Client: The site's most distinctive residue is an arginine on a target loop, facing a row of binder aspartates. The target is a DUF7673 domain-containing protein from Marinobacterium: MDPNYSASVKLLLDYALNQSGSGASTAAQVLLSTYNSYNYHVALVDLTLLDEKGYNAALSVIRGRAESRMEPHSVIENGDDLFEKLESRWRHLGTGFRHRDLYIRKPIIQWQCPDCGAITDDYAHGPYPGRIDGRPVCDSWSDAHPEDEYSVMSPLAPK

The starting minibinder is: DNFFVDNAREYLSDAAIVFSEEDLAELESELEDAIEEIENTDDDFEQFETADDFFDIVDEYLR

Predicted starting complex, target first:
């Protein structure tokens, strides 16, 4: 067993339970992924968000979990209670958070060009190129479009 | 702060531009019901399903 496994679990718990920000979030992801890999994953690039002390502790927890095959809550005093608290605080880090774009839906509405009348379906809001103030720009070829100006589309009410 | 609550609020806020005041009031009531259910649920998957059901309700009003 990595001799620093237990101490490193405790250090990451202090980050995840008593601090905020990306370092606390990453510490929680490391602990939860070594605790329950079915529901929690950690992106390795996120380890760069830890300070040097937290980074070394994260590597020790990963190594300790892999080499000893002991779950991190089992190597510390009161681990069951601490990991229940950890999960309660950081539940949103389940697979949905790390891939939240796959779980975030955006409404699609109809837009109409006020100049040429063209109608298109697009997101109600979005940073898509060809938008001005969140509204799509009409890209239809039409003599009705003003010269040297964009035809910014208007939302079309249902029915 | 709950991720699924925030996402549900944003979904309605994004779509609100096309709704009448009457439809928006009905959807805001549905949103409050969804938020209450999410906040009373401990399971992340159930919270996701509740938010997703609310999105389907909003989409029915968009049709």
């Amino acid at each position: 067993m990595d001799p620093n496994y237990s101490a490193s679990v405790k250090l990451l718990l202090d980050y995840a339970l008593n601090q905020s920000g990306s370092g606390a979030s990453t510490a929680a992801q490391v602990l939860l992924s070594t605790y329950n890999s079915y529901n929690y994953h950690v992106a390795l690039v996120d380890l760069t968000l830890l300070d040097e002390k937290g980074y070394n502790a994260a590597l020790s927890v990963i190594r300790g979990r892999a080499e000893s095959r002991m779950e991190p809550h089992s190597v510390i005093e009161n681990g069951d209670d601490l990991f229940e608290k950890l999960e309660s605080r950081w539940r949103h880090l389940g697979t949905g958070f790390r891939h939240r774009d796959l779980y975030i839906r955006k409404p699609i509405i109809q837009w109409q060009c006020p100049d040429c009348g063209a109608i298109t379906d697009d997101y109600a809001h979005g940073p898509y190129p060809g938008r001005i103030d969140g509204r799509p720009v009409c890209d239809s070829w039409s003599d009705a479009h003003p010269e040297d100006e964009y035809s910014v589309m208007s939302p079309l009410a249902p029915k | 702060d709950n991720f699924f609550v925030d996402n549900a609020r944003e979904y309605l806020s994004d779509a609100a531009i096309v709704f009448s005041e009457e439809d928006l009031a009905e959807l805001e009531s549905e949103l409050e019901d969804a938020i209450e259910e999410i906040e009373n649920t401990d399971d992340d998957f159930e919270q996701f399903e509740t938010a997703d059901d609310f999105f389907d309700i909003v989409d029915e009003y968009l049709r």

Consultant: That arginine is R105, salt-bridged to binder D52, D56 and D59. Residues numbered up to 63 here are the binder's, and higher ones are the target's. All structures and changes in binding are predictions, not measurements. Each round mutates the template, the best design so far.

Client: What about N7V, A15M and D44N? N7 rests on I104, A15 on P107, and D44 has no stable contact.

Consultant: The variant scores far below the template, with no reliable pose. Methionine may crowd P107, but the mutations cannot be separated.

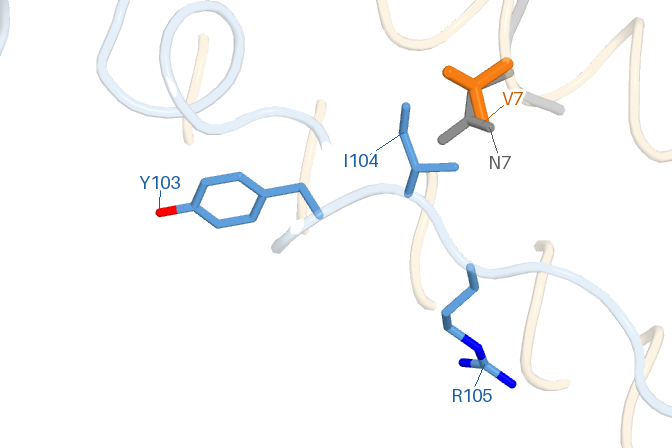
N7V on the earlier pose near Y103, I104 and R105, with old side chains gray, new ones orange and target residues blue. Here and below, any dashes link polar atoms that lie close in one sampled model; a bond that most other predictions lack is treated as absent in the text.

Client: Next come D1G and A8V, both off the interface, and F55L, which lies against R105.

Consultant: Together they are predicted to strengthen binding, and form the new template. L55 still meets R105, E10 pairs with K106 and F48 reaches F97, while F3 and N7 leave I104. The smaller leucine may let the helices resettle.

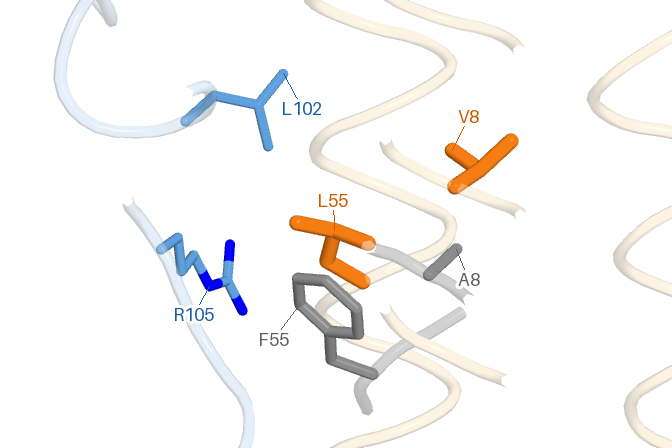
F55L and A8V, with target L102 and R105.

Client: And A15M, I17F and L55Q? The old residues touch P107, P155 and R105, respectively.

Consultant: These are predicted to be severely damaging, leaving no credible complex. A15M recurs from round one, suggesting little room beside P107, though it never appears alone.

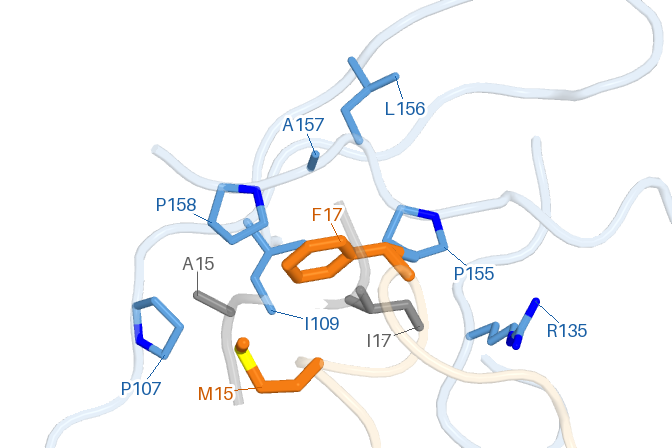
I17F and A15M, with target residues including P107 and P155.

Client: How do F19L, D44E and D52E fare? F19 sits on P158, D44 on F97, and D52 pairs with R105.

Consultant: They are far inferior by the score, and the pose becomes uncertain. Each is conservative, and the contacts do not reveal the cause.

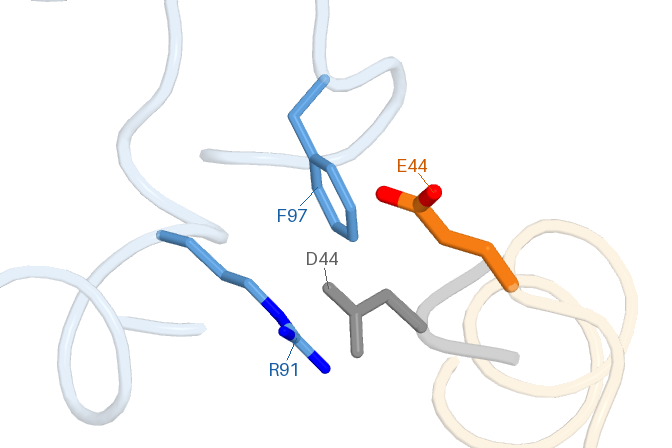
D44E on the earlier pose, near R91 and F97.

Client: Consider F19D, L62I and R63Q. F19 meets P158, L62 grazes P107, I108, I109 and P158, and R63 brushes P158 and K159.

Consultant: This variant is predicted to bind much more weakly, without a dependable pose. Losing the ring at 19 could disturb packing near P158 or within the binder.

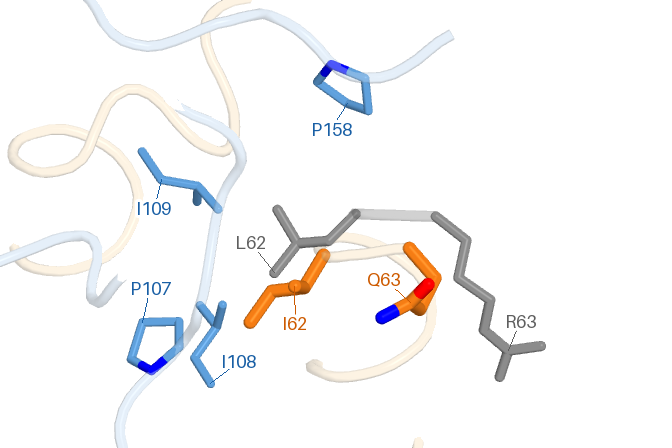
L62I and R63Q on the earlier pose, near P107, I108, I109 and P158.

Client: What of F4Y, I17T and F48Y? Both phenylalanines contact F97, and I17 contacts P155.

Consultant: The set scores far below the template and has no convincing placement. Each adds a hydroxyl to a nonpolar contact, where shedding water may be costly.

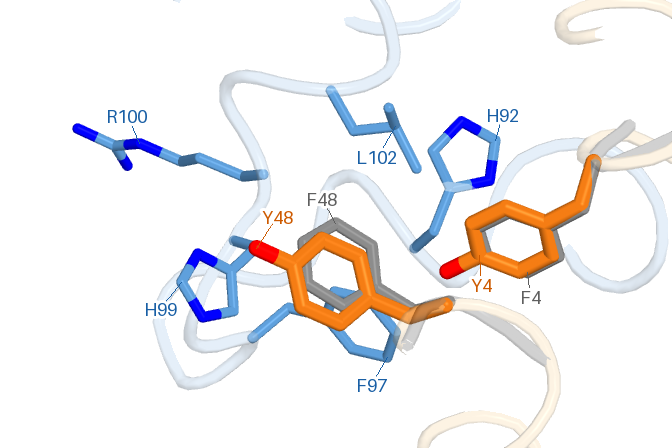
F48Y and F4Y on the earlier pose, with target residues including F97 and R100.

Client: And R63A alone, where the arginine skims P158 and K159?

Consultant: It is predicted to be tolerated, scoring about level, so the template stands. Alanine still grazes P158, and the arginine apparently contributes little.

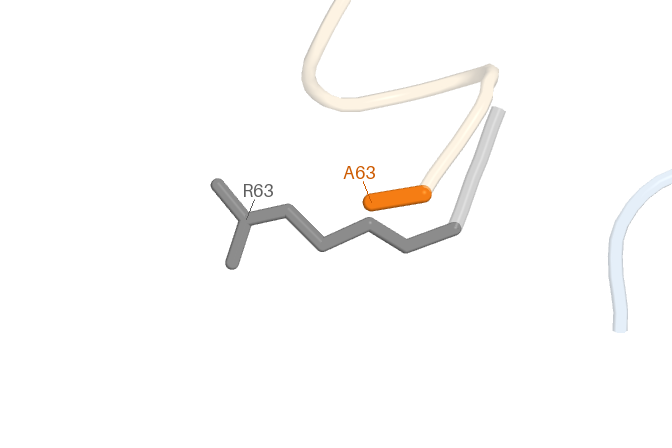
R63A, with no target residue close enough to draw.

Client: What about D44E alone? The aspartate lies against F97.

Consultant: It is predicted to strengthen binding greatly and joins the template. E44 keeps F97 and gains a salt bridge to R100, probably because its extra methylene brings the charge within reach. Round four thus concealed a useful mutation.

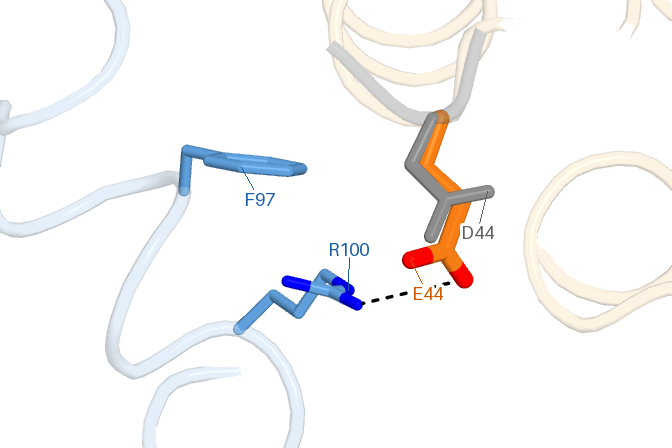
D44E with F97 and R100, the old binder laid onto the new pose.

Client: Now V18A, F48W and D52E. V18 touches I109, P155 and P158, F48 touches G96 and F97, and D52 pairs with R105.

Consultant: The combination is far inferior by the score, with no trustworthy pose. Alanine may underfill that nonpolar patch, though either companion could be responsible.

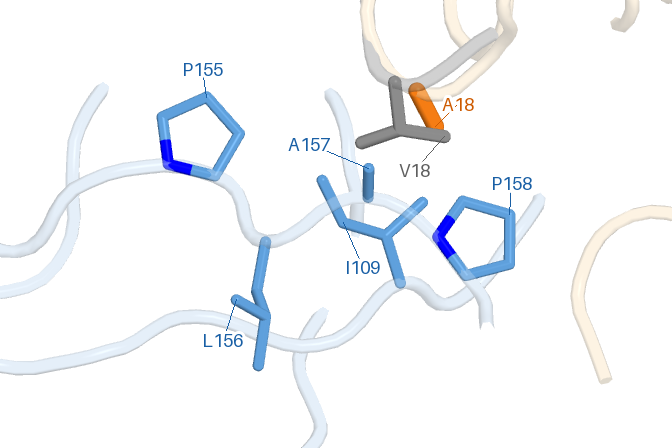
V18A on the earlier pose, with target residues including I109, P155 and P158.

Client: Suppose F48W and D52E, at those same contacts, come with A34V, off the interface in helix two?

Consultant: That scores above the template and replaces it. W48 keeps G96 and F97 and adds R100, plausibly through its broader ring, while E52 retains R105. V34 stays off the target. No mutation earns sole credit, but the comparison casts suspicion on V18A.

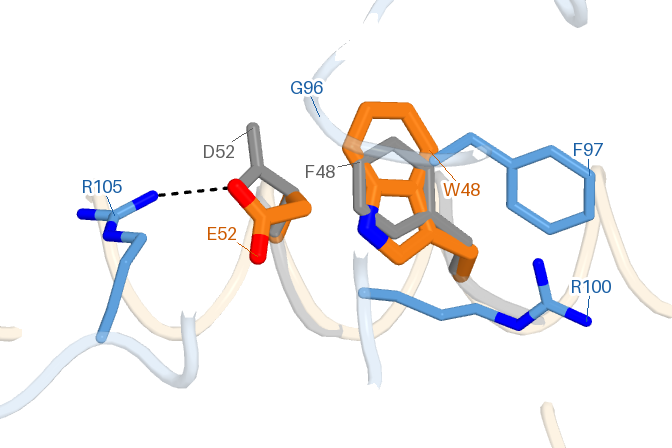
F48W and D52E, with G96, F97, R100 and R105.

Client: What about N7Q, F19L and T50L? N7 grazes I104, and the others currently have no stable contact.

Consultant: They are predicted to weaken binding sharply. None of the new residues holds the target, F3 loses I104, and I17 gains W111. Every variant replacing F19 has fared poorly, so it may support the binder's own shape.

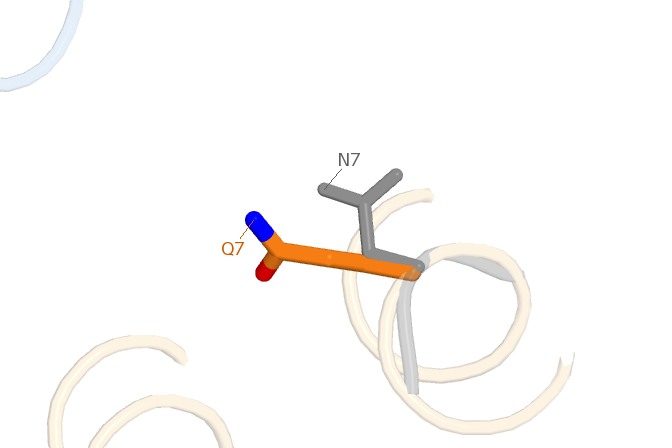
N7Q, with the old binder laid onto the new pose and no target residue close enough to draw.

Client: Then V18T, E44N and L62K? V18 meets I109, P155 and P158, E44 meets F97 and R100, and L62 meets I109.

Consultant: The variant scores far below the template, lacking a reliable pose. It removes the charge facing R100 and puts polar groups against I109, either of which could hurt.

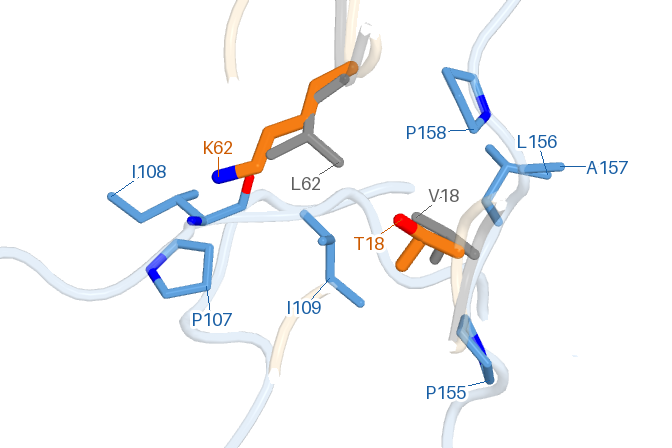
V18T and L62K on the earlier pose, with target residues including I109, P155 and P158.

Client: How about V18A, E39L and W48F? V18 occupies the same patch, E39 is off the interface, and W48 covers G96, F97 and R100.

Consultant: They are predicted to be heavily damaging, and no clear pose emerges. Phenylalanine served at 48 before, making V18A the likelier cause.

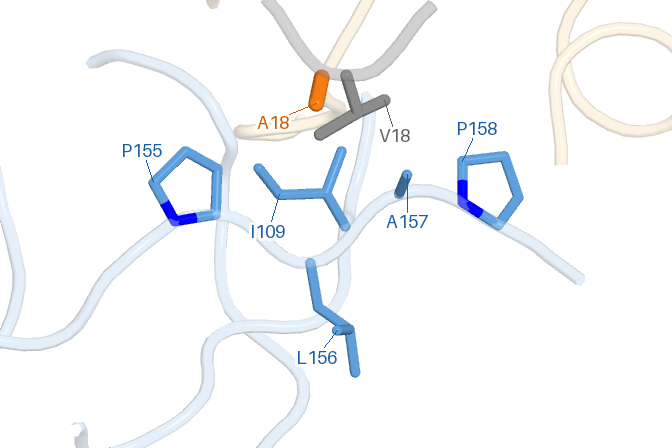
V18A on the earlier pose, near I109 and P155 through P158.

Client: And T41S, in a binder loop with no lasting target contact?

Consultant: The score is essentially unchanged, as is the template. Serine also stays clear, so the methyl seems dispensable.

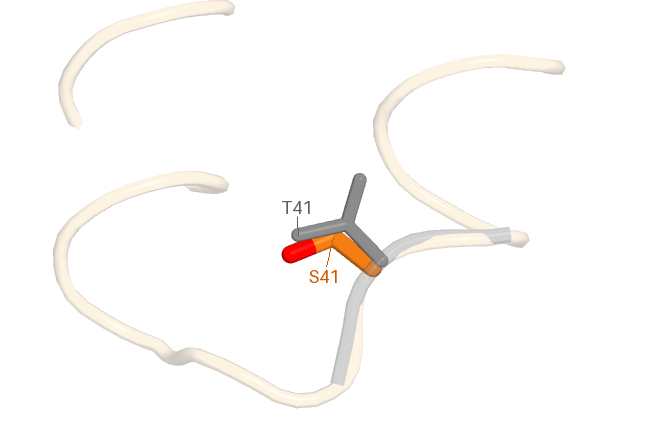
T41S, with no target residue near enough to show.

Client: What does E37A do? That glutamate in helix two has no regular partner on the target.

Consultant: It is predicted to be neutral and is not kept. Alanine gains no contact, and the charge appears unimportant.

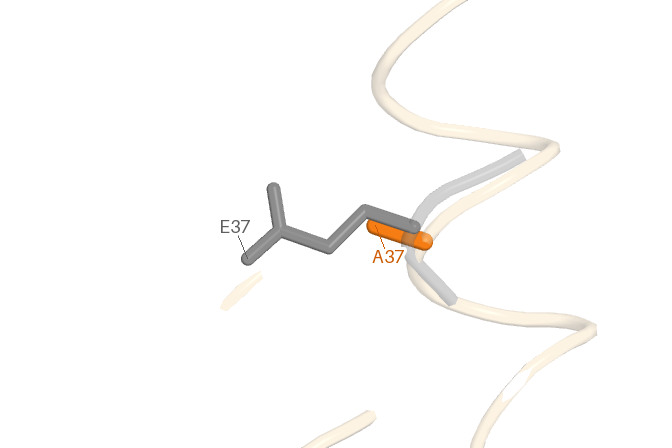
E37A, with no target residue within drawing range.

Client: Consider F45D, E52M and L55I. F45 lies against R91, H92 and F97, while E52 and L55 engage R105.

Consultant: The variant is predicted to bind far more weakly. The pose shifts, D45 and M52 lose their contacts, and I55 only brushes R105. F3 and F4 leave R100, and F3 leaves I104. Removing both a ring and a salt bridge probably loosens helix three.

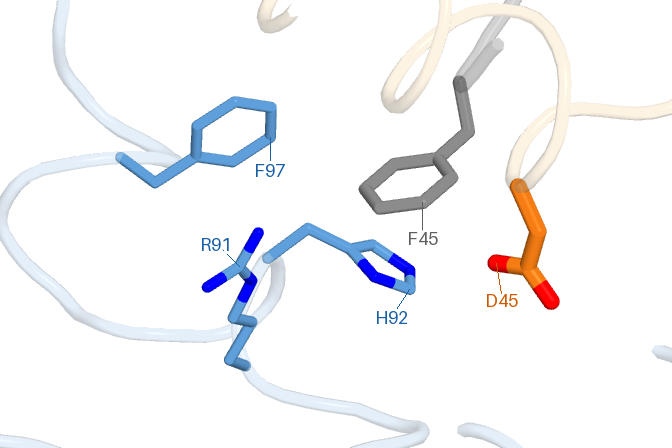
F45D, with R91, H92 and F97.

Client: What of F3N, Y11F and L55Y? F3 touches R100, D101 and I104, Y11 spans R105, K106 and P107, and L55 meets R105.

Consultant: These are far inferior by the score, with the pose unresolved. Asparagine offers much less nonpolar surface than F3, but the hydroxyl lost at 11 or the bulk added at 55 could also matter.

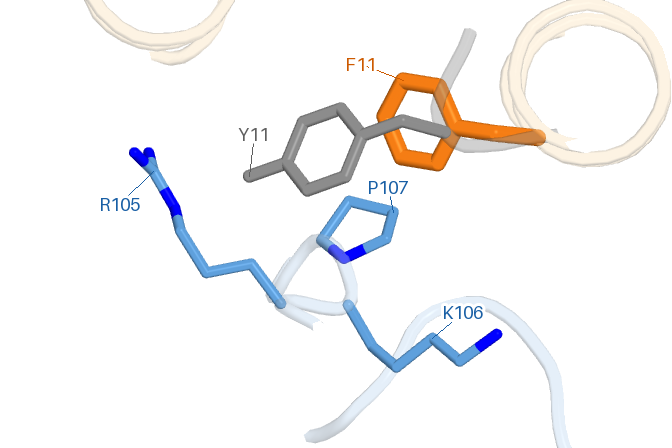
Y11F on the earlier pose, near R105, K106 and P107.

Client: And F3W, E52D and R63W? F3 has those same partners, E52 pairs with R105, and R63 skims P158 and K159.

Consultant: They score about level, so the template stays. W3 keeps R100 and hydrogen-bonds to D101, D52 holds R105 and adds a backbone hydrogen bond, and W63 reaches I108, Q110 and D121. W48 bonds to the G96 backbone, but V18 loses P155. The gains and losses may cancel.

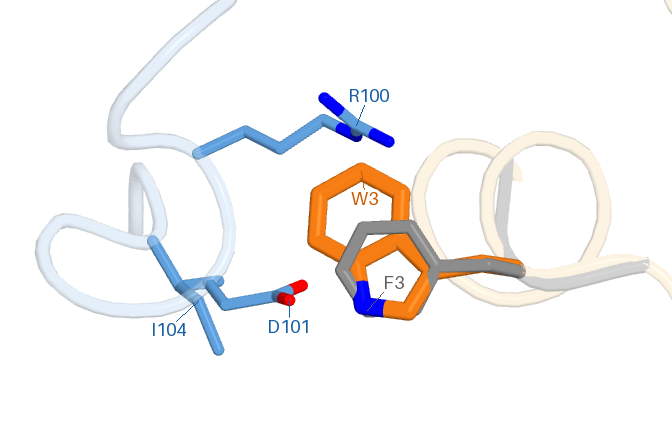
F3W, with R100, D101 and I104.

Client: Which design is best overall?

Consultant: The round ten template, carrying D1G, A8V, A34V, D44E, F48W, D52E and F55L. It scores far above the start, with a confidently predicted interface: GNFFVDNVREYLSDAAIVFSEEDLAELESELEDVIEEIENTDDEFEQWETAEDFLDIVDEYLR

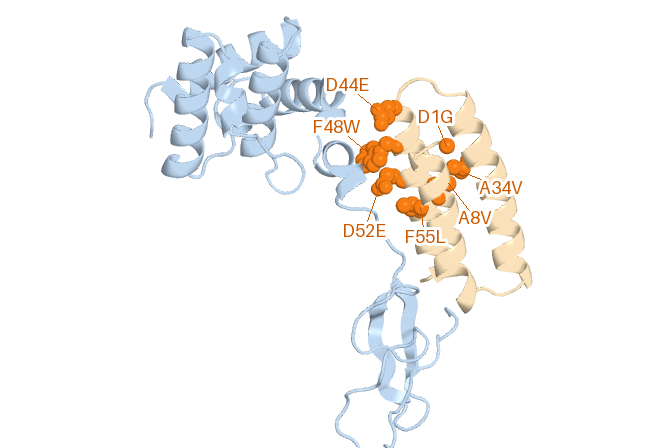
The final complex, with the target pale blue, the binder pale orange and changed side chains as orange spheres.

Client: What does this target want from a binder?

Consultant: The predictions favor acids facing its basic residues: glutamate at 44 for R100, the best-isolated gain, either acid at 52 with D56 and D59 for R105, E49 for R91 and E10 for K106. They favor aromatics at 3, 4, 45 and 48 around F97 and R100, with Y11 along the R105 loop and L55 against that arginine. Small A15 suits P107, and nonpolar I17, V18 and L62 suit the patch formed by I109, P155 and P158.

They disfavor shrinking V18, enlarging A15, replacing F19, making nonpolar contacts polar and removing the acids at 44 or 52, though these warnings all come from combined mutations. Positions 37, 41 and 63 appear tolerant of the changes tried.